Student: The target is tRNA1(Val) (adenine(37)-N6)-methyltransferase from Bacteroidales.

Target sequence: METFRFKQFEVINERSAMKVGTDGVILGAAVTLESGDARILDAGTGTGVVALMIAQRSGDGTMITGIDIDPAAAEEAAANFRNSPWAERLAAANLPIQDCEGEFDLIVSNPPYFDESLQNPDPERTLARHTGTMSYRTLLDFAKDHLTADGRLSMILPTDRERDLMRYARMEGFFPFRILRIRTVARKEPMRMVVEFRRGRDHELREEELIIQEKGRYTVQYTDLVKDFYLWA

Starting minibinder: MSKAARQLERARTALDLVKYYRPVVRSSELREAINLAARLERAFERGDEEKVERVYDKAVRLFYELDDKYNRSKRR

Structure prediction before any mutation:
């Protein structure tokens, strides 16, 4: 059993890939929270790290639900939630997003990536990945029916999907108000982005960059983003 | 909301956005979009869900073409 320790909570991390863990922490630290947020959904919660970070950043009136189609992940998230200081504001459930009910002020996700526009998916991929894969299109479809009027949808995903994401989002009536582009180092093109959507197009778009490392060291920008979470920051 | 009703609503949203693309969208393209909306509405009123889906697919393709054209023009 491997336990990842943050400043205020711990995460059992037996099943998460290291890459997914990093994306989750950036999303949890960067996502826009509002004082009126009452109900938040973490779709594809995995270990629950995003939900835990949001619980740390939000007030006593905010309830956070983490869902995952993988029963082992949902059980792991539930255990991590129970062990946290915010256990009474966190719940985990094993279900696909299509079965999730309720209305949310924020839906957040670090989804496993799959482009549903690709034809002839490889049948030799693992069944769990295909049946459990939640696409950004699935998230947008769900958000259309399950976000409050002023609610937001926030996700982290690869930059090479930006054009399809934005086209599909517009068709669902969602427009970005923030894009955070993530470079591992300054000289490389951003490979990840956090994109945050709300309904309607009558708002400004803020575009930002995050550079994680420079000359083999974490940047001040990155360490400031995560300083309330990582022990080393 | 039924699948057909959701498809109609998405198509209406997309076709309204075509007007927002006005400098790039030409009169003939706008007329095509309006015609597709009318066909979709009639199919929906008749409960013809297969036709709703077929016309919806055409509307989405038109929207993607105009959206792509608009966004290319903005990058210049």
């Amino acid at each position: 059993m491997e336990t990842f320790r943050f400043k205020q909570f711990e995460v059992i991390n037996e099943r998460s890939a290291m890459k997914v863990g990093t994306d989750g922490v950036i999303l949890g630290a960067a996502v826009t929270l509002e004082s009126g947020d009452a109900r938040i959904l973490d779709a594809g919660t995995g270990t629950g790290v995003v939900a835990l970070m949001i619980a740390q950043r939000s007030g006593d009136g905010t309830m956070i639900t983490g869902i995952d189609i993988d029963p082992a992940a949902a059980e792991e998230a539930a255990a991590n939630f129970r062990n946290s200081p915010w256990a009474e504001r966190l719940a985990a459930a094993n279900l696909p997003i299509q079965d999730c009910e309720g209305e949310f002020d924020l839906i957040v996700s670090n989804p496993p990536y799959f482009d549903e526009s690709l034809q002839n998916p490889d049948p030799e991929r693992t069944l769990a990945r295909h049946t459990g894969t939640m696409s950004y299109r699935t998230l947008l479809d769900f958000a259309k029916d399950h976000l409050t009027a002023d609610g937001r949808l926030s996700m982290i995903l690869p930059t090479d999907r930006e054009r399809d994401l934005m086209r599909y989002a517009r068709m669902e009536g969602f427009f970005p108000f923030r894009i955070l582009r993530i470079r591992t180092v300054a000289r490389k093109e951003p490979m990840r982005m956090v994109v945050e959507f709300r309904r309607g197009r009558d708002h400004e778009l803020r575009e930002e960059e995050l550079i994680i490392q420079e000359k083999g060291r974490y940047t001040v920008q990155y360490t400031d983003l995560v300083k309330d979470f990582y022990l080393w920051a | 909301m039924s699948k057909a009703a959701r498809q109609l609503e998405r198509a209406r949203t997309a076709l309204d956005l075509v007007k927002y693309y006005r400098p790039v969208v030409r009169s003939s393209e706008l007329r095509e979009a309006i015609n597709l909306a009318a066909r979709l509405e009639r199919a929906f009123e008749r409960g013809d869900e297969e036709k709703v889906e077929r016309v919806y697919d055409k509307a989405v393709r038109l929207f993607y073409e105009l959206d792509d054209k608009y966004n290319r023009s903005k990058r210049r």

Every structure and outcome here is predicted, and nothing is measured.

Does mutating the binder's arginine 6 to glutamate and tyrosine 64 to leucine raise binding?

Tutor: It doesn't; it lowers predicted binding, leaving no reliable pose. Arg6 originally forms a salt bridge with target Asp145, which glutamate could repel, and Tyr64 rests against target Arg167. Either mutation could be responsible.

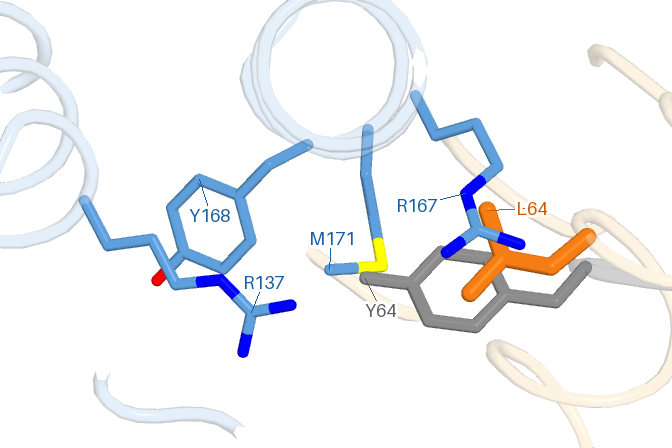
Tyrosine 64 to leucine is overlaid on the earlier pose, old side chain gray and new orange, with target Arg137, Arg167, Tyr168 and Met171 blue. Each close-up shows one of several predicted models, with close polar atoms joined by dashes; a bond that most other predictions lack is treated as absent in the text.

Student: Take phenylalanine 63 to leucine with tyrosine 64 to histidine: better binder, worse or equivalent?

Tutor: A worse binder, by prediction, with uncertain placement. Phe63 has no steady target contact to lose, while histidine may cover target Arg167 less well than Tyr64. The two effects can't be separated.

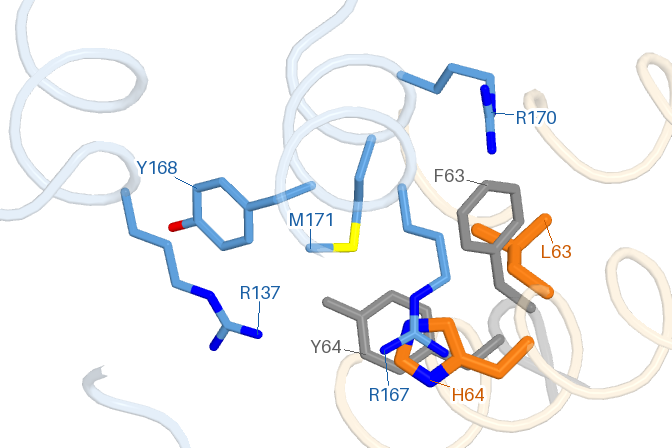
Tyrosine 64 to histidine and phenylalanine 63 to leucine are overlaid on the earlier pose near target Arg167, Arg170 and Met171.

Student: What does aspartate 67 to glutamate do to target engagement?

Tutor: Engagement is predicted to weaken, and no clear pose emerges. Asp67 lies against target Arg167 and pairs with target Arg170. Glutamate keeps the charge, so its extra length probably fits poorly.

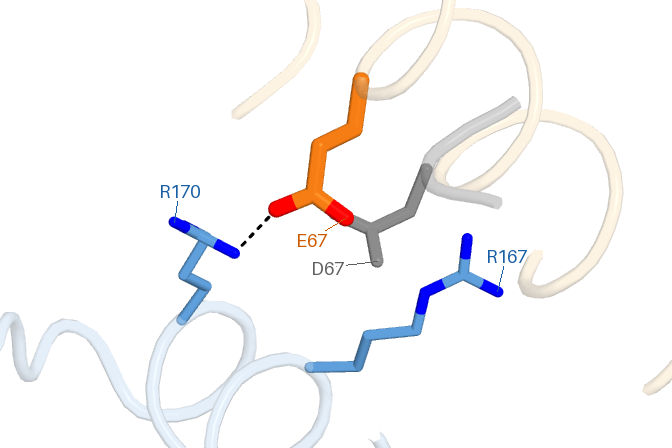
Aspartate 67 to glutamate is shown with target Arg167 and Arg170.

Student: Does phenylalanine 63 to tyrosine make it bind better?

Tutor: Yes, predicted binding rises greatly. Where phenylalanine has no consistent partner, Tyr63 nestles against target Arg167 and Met171 and hydrogen-bonds to Arg170 and the Arg167 backbone. The added hydroxyl plausibly anchors the ring. Binder Asp67 also gains salt bridges to target Arg163 and Arg167. This variant becomes the template, the design that later mutations build on.

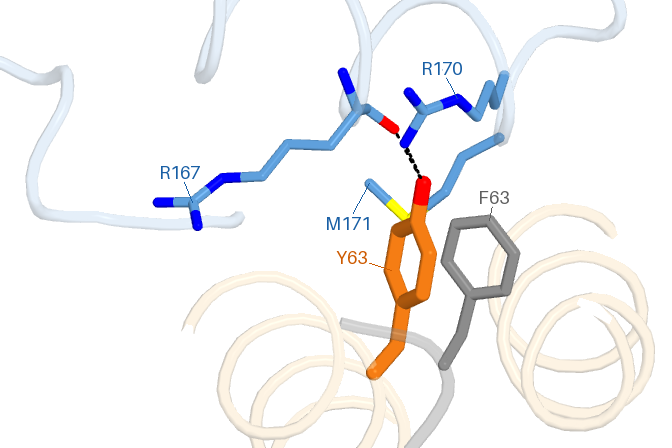
Phenylalanine 63 to tyrosine is shown with target Arg167, Arg170 and Met171.

Student: Do glutamine 7 to arginine, glutamate 9 to serine, threonine 13 to asparagine and leucine 17 to alanine together raise binding?

Tutor: They do, in the prediction. Arg7 replaces a glancing contact at target Asp122 with a salt bridge to Glu124. Ser9 hydrogen-bonds to target Lys144 in place of a salt bridge. Asn13 keeps threonine's packing against target Met171 and adds a hydrogen bond to its backbone, while Ala17 loses most contact with target Arg170. The new polar contacts may outweigh the losses, though no mutation is isolated. All four enter the template.

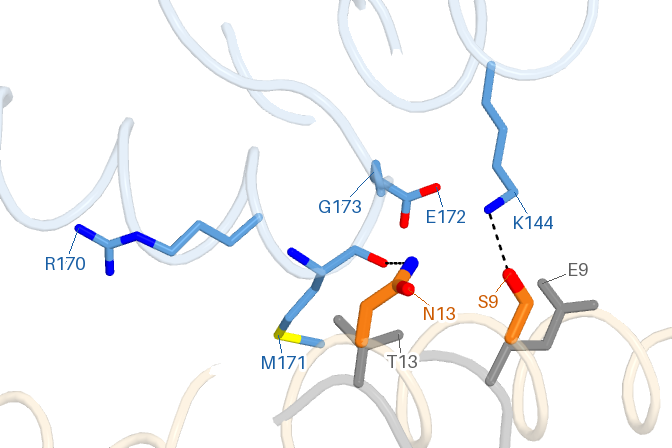
Threonine 13 to asparagine and glutamate 9 to serine are shown with target Lys144, Met171 and Glu172.

Student: How do arginine 10 to glutamate, tyrosine 21 to leucine, tyrosine 63 to tryptophan and aspartate 67 to glutamine rate together?

Tutor: As a far worse predicted binder, without a dependable pose. Arg10 pairs with target Glu124, Asp141 and Glu172, which would probably repel glutamate. The other three mutations each alter a polar partner of target Arg170, so blame may be shared.

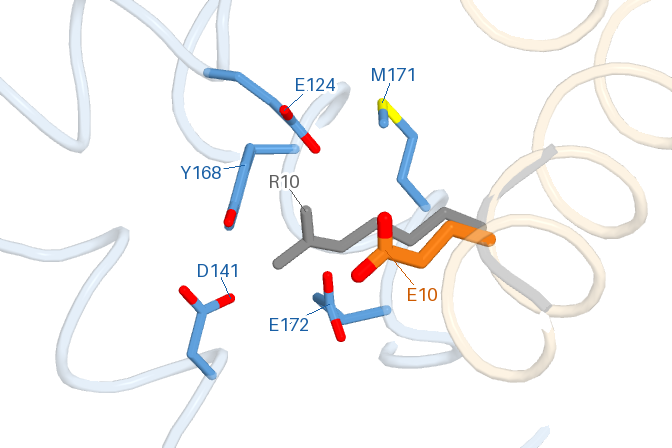
Arginine 10 to glutamate is overlaid on the earlier pose near target Glu124, Asp141 and Glu172.

Student: What happens to engagement with leucine 15 to valine and aspartate 57 to glutamate?

Tutor: It is predicted to strengthen, and both join the template. Neither old residue holds the target steadily, nor does Val15, and Glu57 approaches the like-charged target Asp122. Elsewhere, binder Ala17 and Tyr64 gain packing against target Arg170 and Pro121 respectively, but the mutated residues' own contacts don't explain the gain.

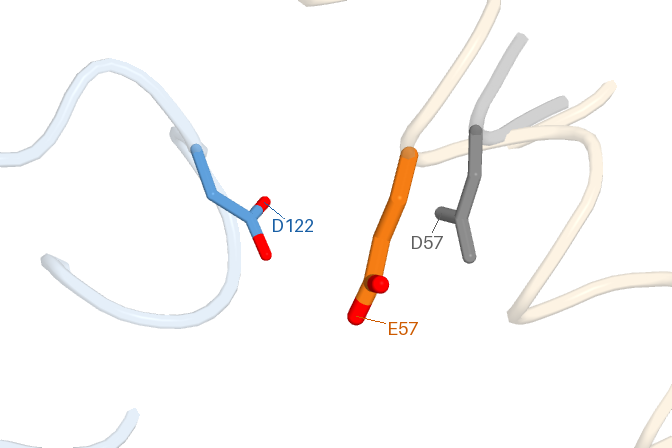
Aspartate 57 to glutamate is shown with target Asp122.

Student: Does tyrosine 56 to phenylalanine improve binding?

Tutor: No, modelled binding is far worse. Tyr56 only grazes target Pro123, phenylalanine makes no lasting contact, and binder Tyr64 loses its packing against target Pro121. The hydroxyl seems to matter, but these small changes hardly explain why.

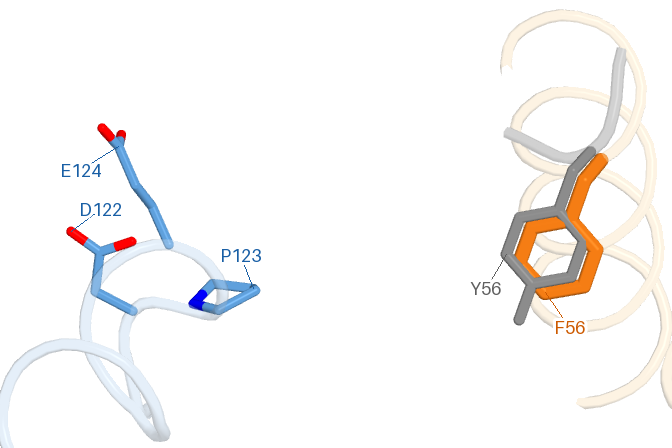
Tyrosine 56 to phenylalanine is shown with target Asp122, Pro123 and Glu124.

Student: Say whether tyrosine 63 to arginine raises binding.

Tutor: It doesn't; predicted binding falls sharply and the pose becomes uncertain. The mutation removes the hydrogen-bonding ring beside target Arg167, Arg170 and Met171, and brings a positive charge that those arginines probably repel.

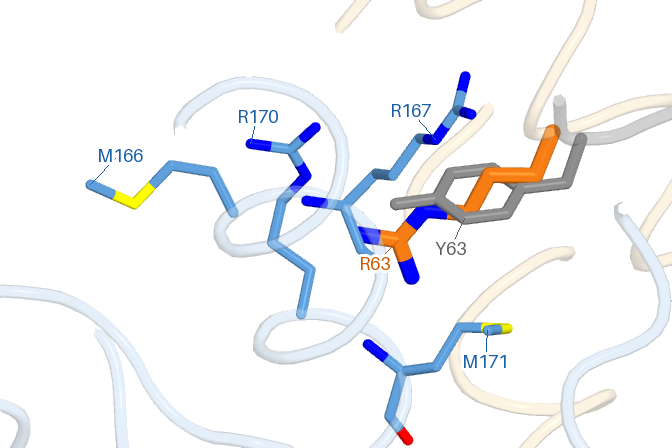
Tyrosine 63 to arginine is overlaid on the earlier pose near target Arg167, Arg170 and Met171.

Student: Evaluate arginine 10 to isoleucine with glutamate 53 to tyrosine: better, worse or equivalent?

Tutor: Far worse, as computed. Ile10 touches target Pro123 and Met171 but cannot keep arginine's salt bridges to Asp141 and Glu172 or its hydrogen bond to Tyr168. Tyr53 removes a like charge near target Asp122 and hydrogen-bonds to Arg125, apparently too little compensation.

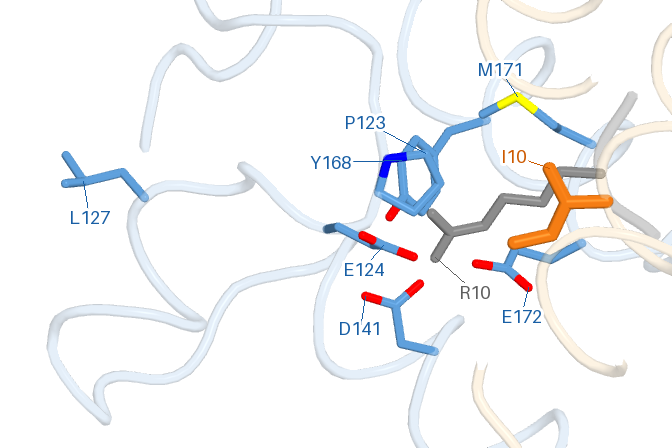
Arginine 10 to isoleucine is shown with target Pro123, Asp141, Tyr168, Met171 and Glu172.

Student: How do glutamate 57 to glutamine and aspartate 67 to asparagine affect engagement?

Tutor: Much weaker engagement is expected, with no settled pose. Neutralizing Glu57 should ease repulsion from target Asp122, so the likelier cause is losing Asp67's salt bridges to target Arg167 and Arg170, though this pair can't prove it.

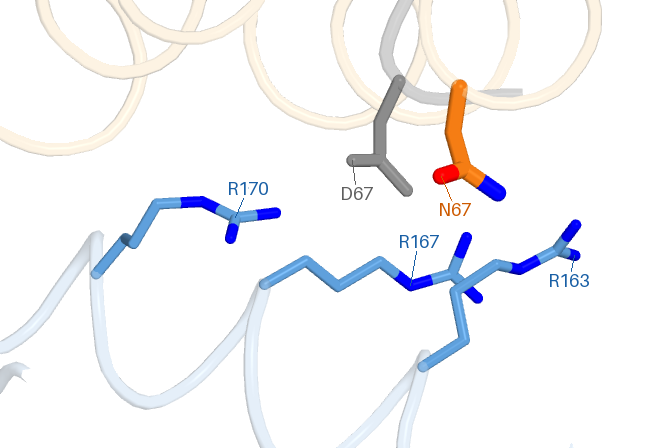
Aspartate 67 to asparagine is overlaid on the earlier pose near target Arg163, Arg167 and Arg170.

Student: Does it bind better with arginine 6 to histidine, asparagine 13 to tyrosine, tyrosine 20 to phenylalanine and valine 60 to tyrosine?

Tutor: No, predicted binding is far worse, and placement is unreliable. In the template, Arg6 pairs with target Asp145 and Glu172, Tyr20 leans on target Arg201, and Asn13 and Val60 sit by target Met171. Lost salt bridges or crowding by two new rings could each contribute.

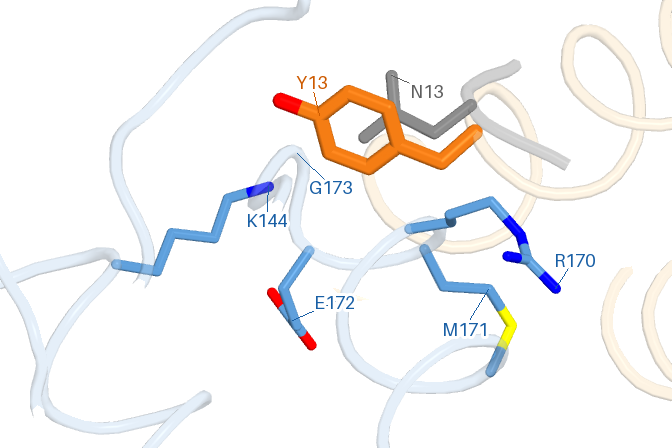
Asparagine 13 to tyrosine is overlaid on the earlier pose near target Arg170, Met171 and Glu172.

Student: Does alanine 17 to glutamine raise binding?

Tutor: It does, by prediction. Gln17 keeps alanine's contact with target Arg170 and adds a hydrogen bond to Arg201 in a target loop. Its longer reach and amide tip probably explain the gain. It enters the template.

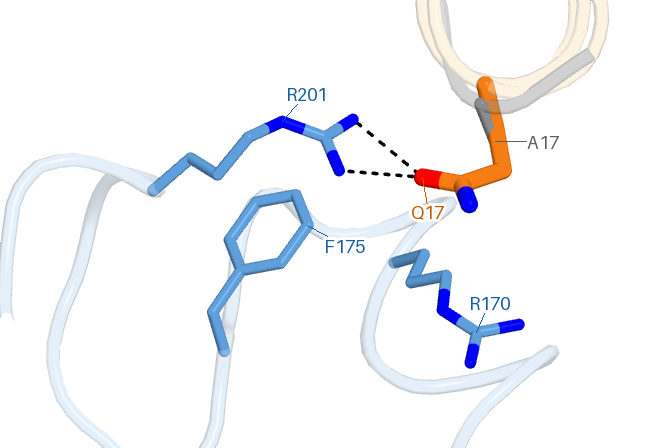
Alanine 17 to glutamine is shown with target Arg170, Phe175 and Arg201.

Student: Is arginine 10 to serine better, worse or equivalent?

Tutor: Far worse in predicted binding. Ser10 hydrogen-bonds to target Glu172 and the Met171 backbone, but arginine's salt bridges to target Asp141 and Glu172 disappear, along with its Tyr168 contacts. Polarity without length and charge seems insufficient.

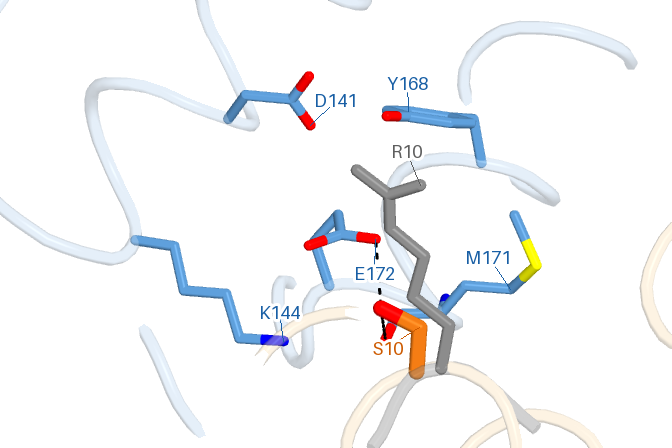
Arginine 10 to serine is shown with target Asp141, Tyr168, Met171 and Glu172.

Student: What follows for engagement from glutamine 17 to leucine, alanine 59 to leucine, tyrosine 63 to phenylalanine and asparagine 71 to phenylalanine?

Tutor: Much weaker modelled engagement, in a shifted pose. Leu17 and Phe63 still pack against the target but lose the hydrogen bonds to its Arg201 and Arg167 backbone, respectively. Leu59 merely brushes target Met171, and Phe71 trades packing against target Arg163 for a faint touch on Arg170. Added hydrophobic surface apparently cannot replace the polar contacts.

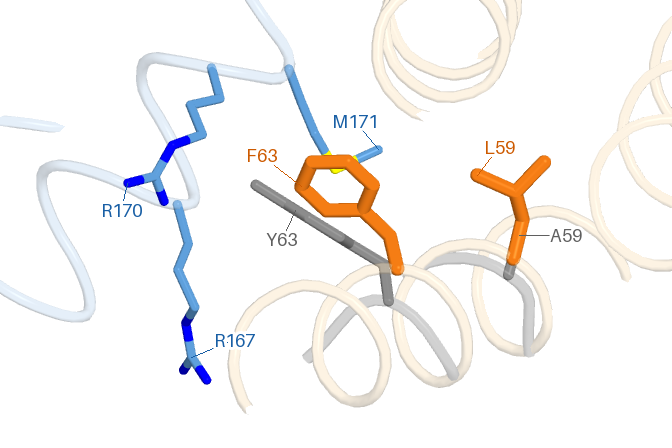
Tyrosine 63 to phenylalanine and alanine 59 to leucine are shown with target Arg167, Arg170 and Met171.

Student: Is binding better with tyrosine 56 to asparagine, tyrosine 63 to aspartate, tyrosine 64 to histidine and asparagine 71 to methionine?

Tutor: No, it is predicted to be far worse, with no trustworthy pose. Tyr63 and Tyr64 both lie against target Arg167, Tyr56 skims target Met171, and Asn71 meets target Arg163. Aspartate's charge might suit the arginines, but losing three tyrosines probably costs more.

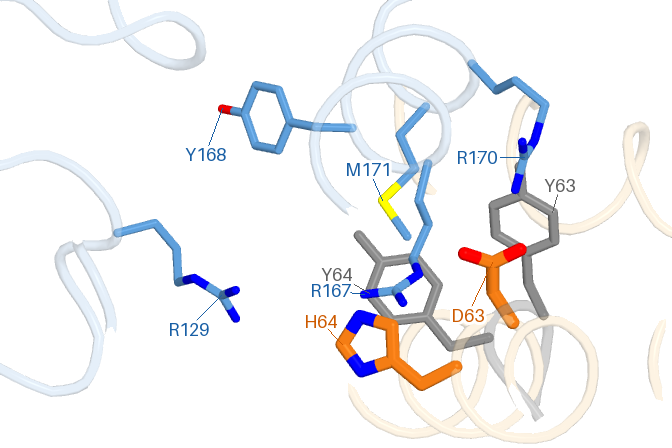
Tyrosine 63 to aspartate and tyrosine 64 to histidine are overlaid on the earlier pose near target Arg167, Arg170 and Met171.

Student: Which design comes out best overall?

Tutor: The template that gains Gln17, predicted to bind far better than the start. It also carries Arg7, Ser9, Asn13, Val15, Glu57 and Tyr63.

Final sequence: MSKAARRLSRARNAVDQVKYYRPVVRSSELREAINLAARLERAFERGDEEKVERVYEKAVRLYYELDDKYNRSKRR

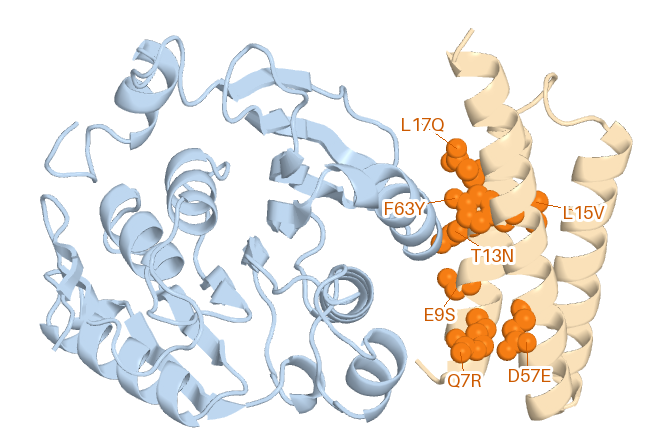
The final complex shows the target in pale blue and the binder in pale orange, with side chains that differ from the start as orange spheres.

Student: What does this target want from a binder?

Tutor: The predictions favor two helices that match the charged patches around target Met171. On binder helix 1, they favor a long, positive Arg10 for target Asp141 and Glu172, and Gln17's amide for target Arg201. Arg6 adds salt bridges and Ser9 and Asn13 add hydrogen bonds, though none of these three is tested alone.

On helix 3, they favor Tyr63, whose ring meets target Arg167 and Met171 while its hydroxyl reaches the backbone. Beside it, Tyr64 supplies packing, and the short acids Asp67 and Asp68 face the target's Arg163, Arg167 and Arg170. Binder Tyr56 is also preferred to phenylalanine, for unclear reasons.

The predictions argue against removing the charge at binder position 10, placing a positive charge at 63, or dropping the hydroxyl at 56 or 63. They also disfavor lengthening Asp67 and, less certainly, neutralizing it.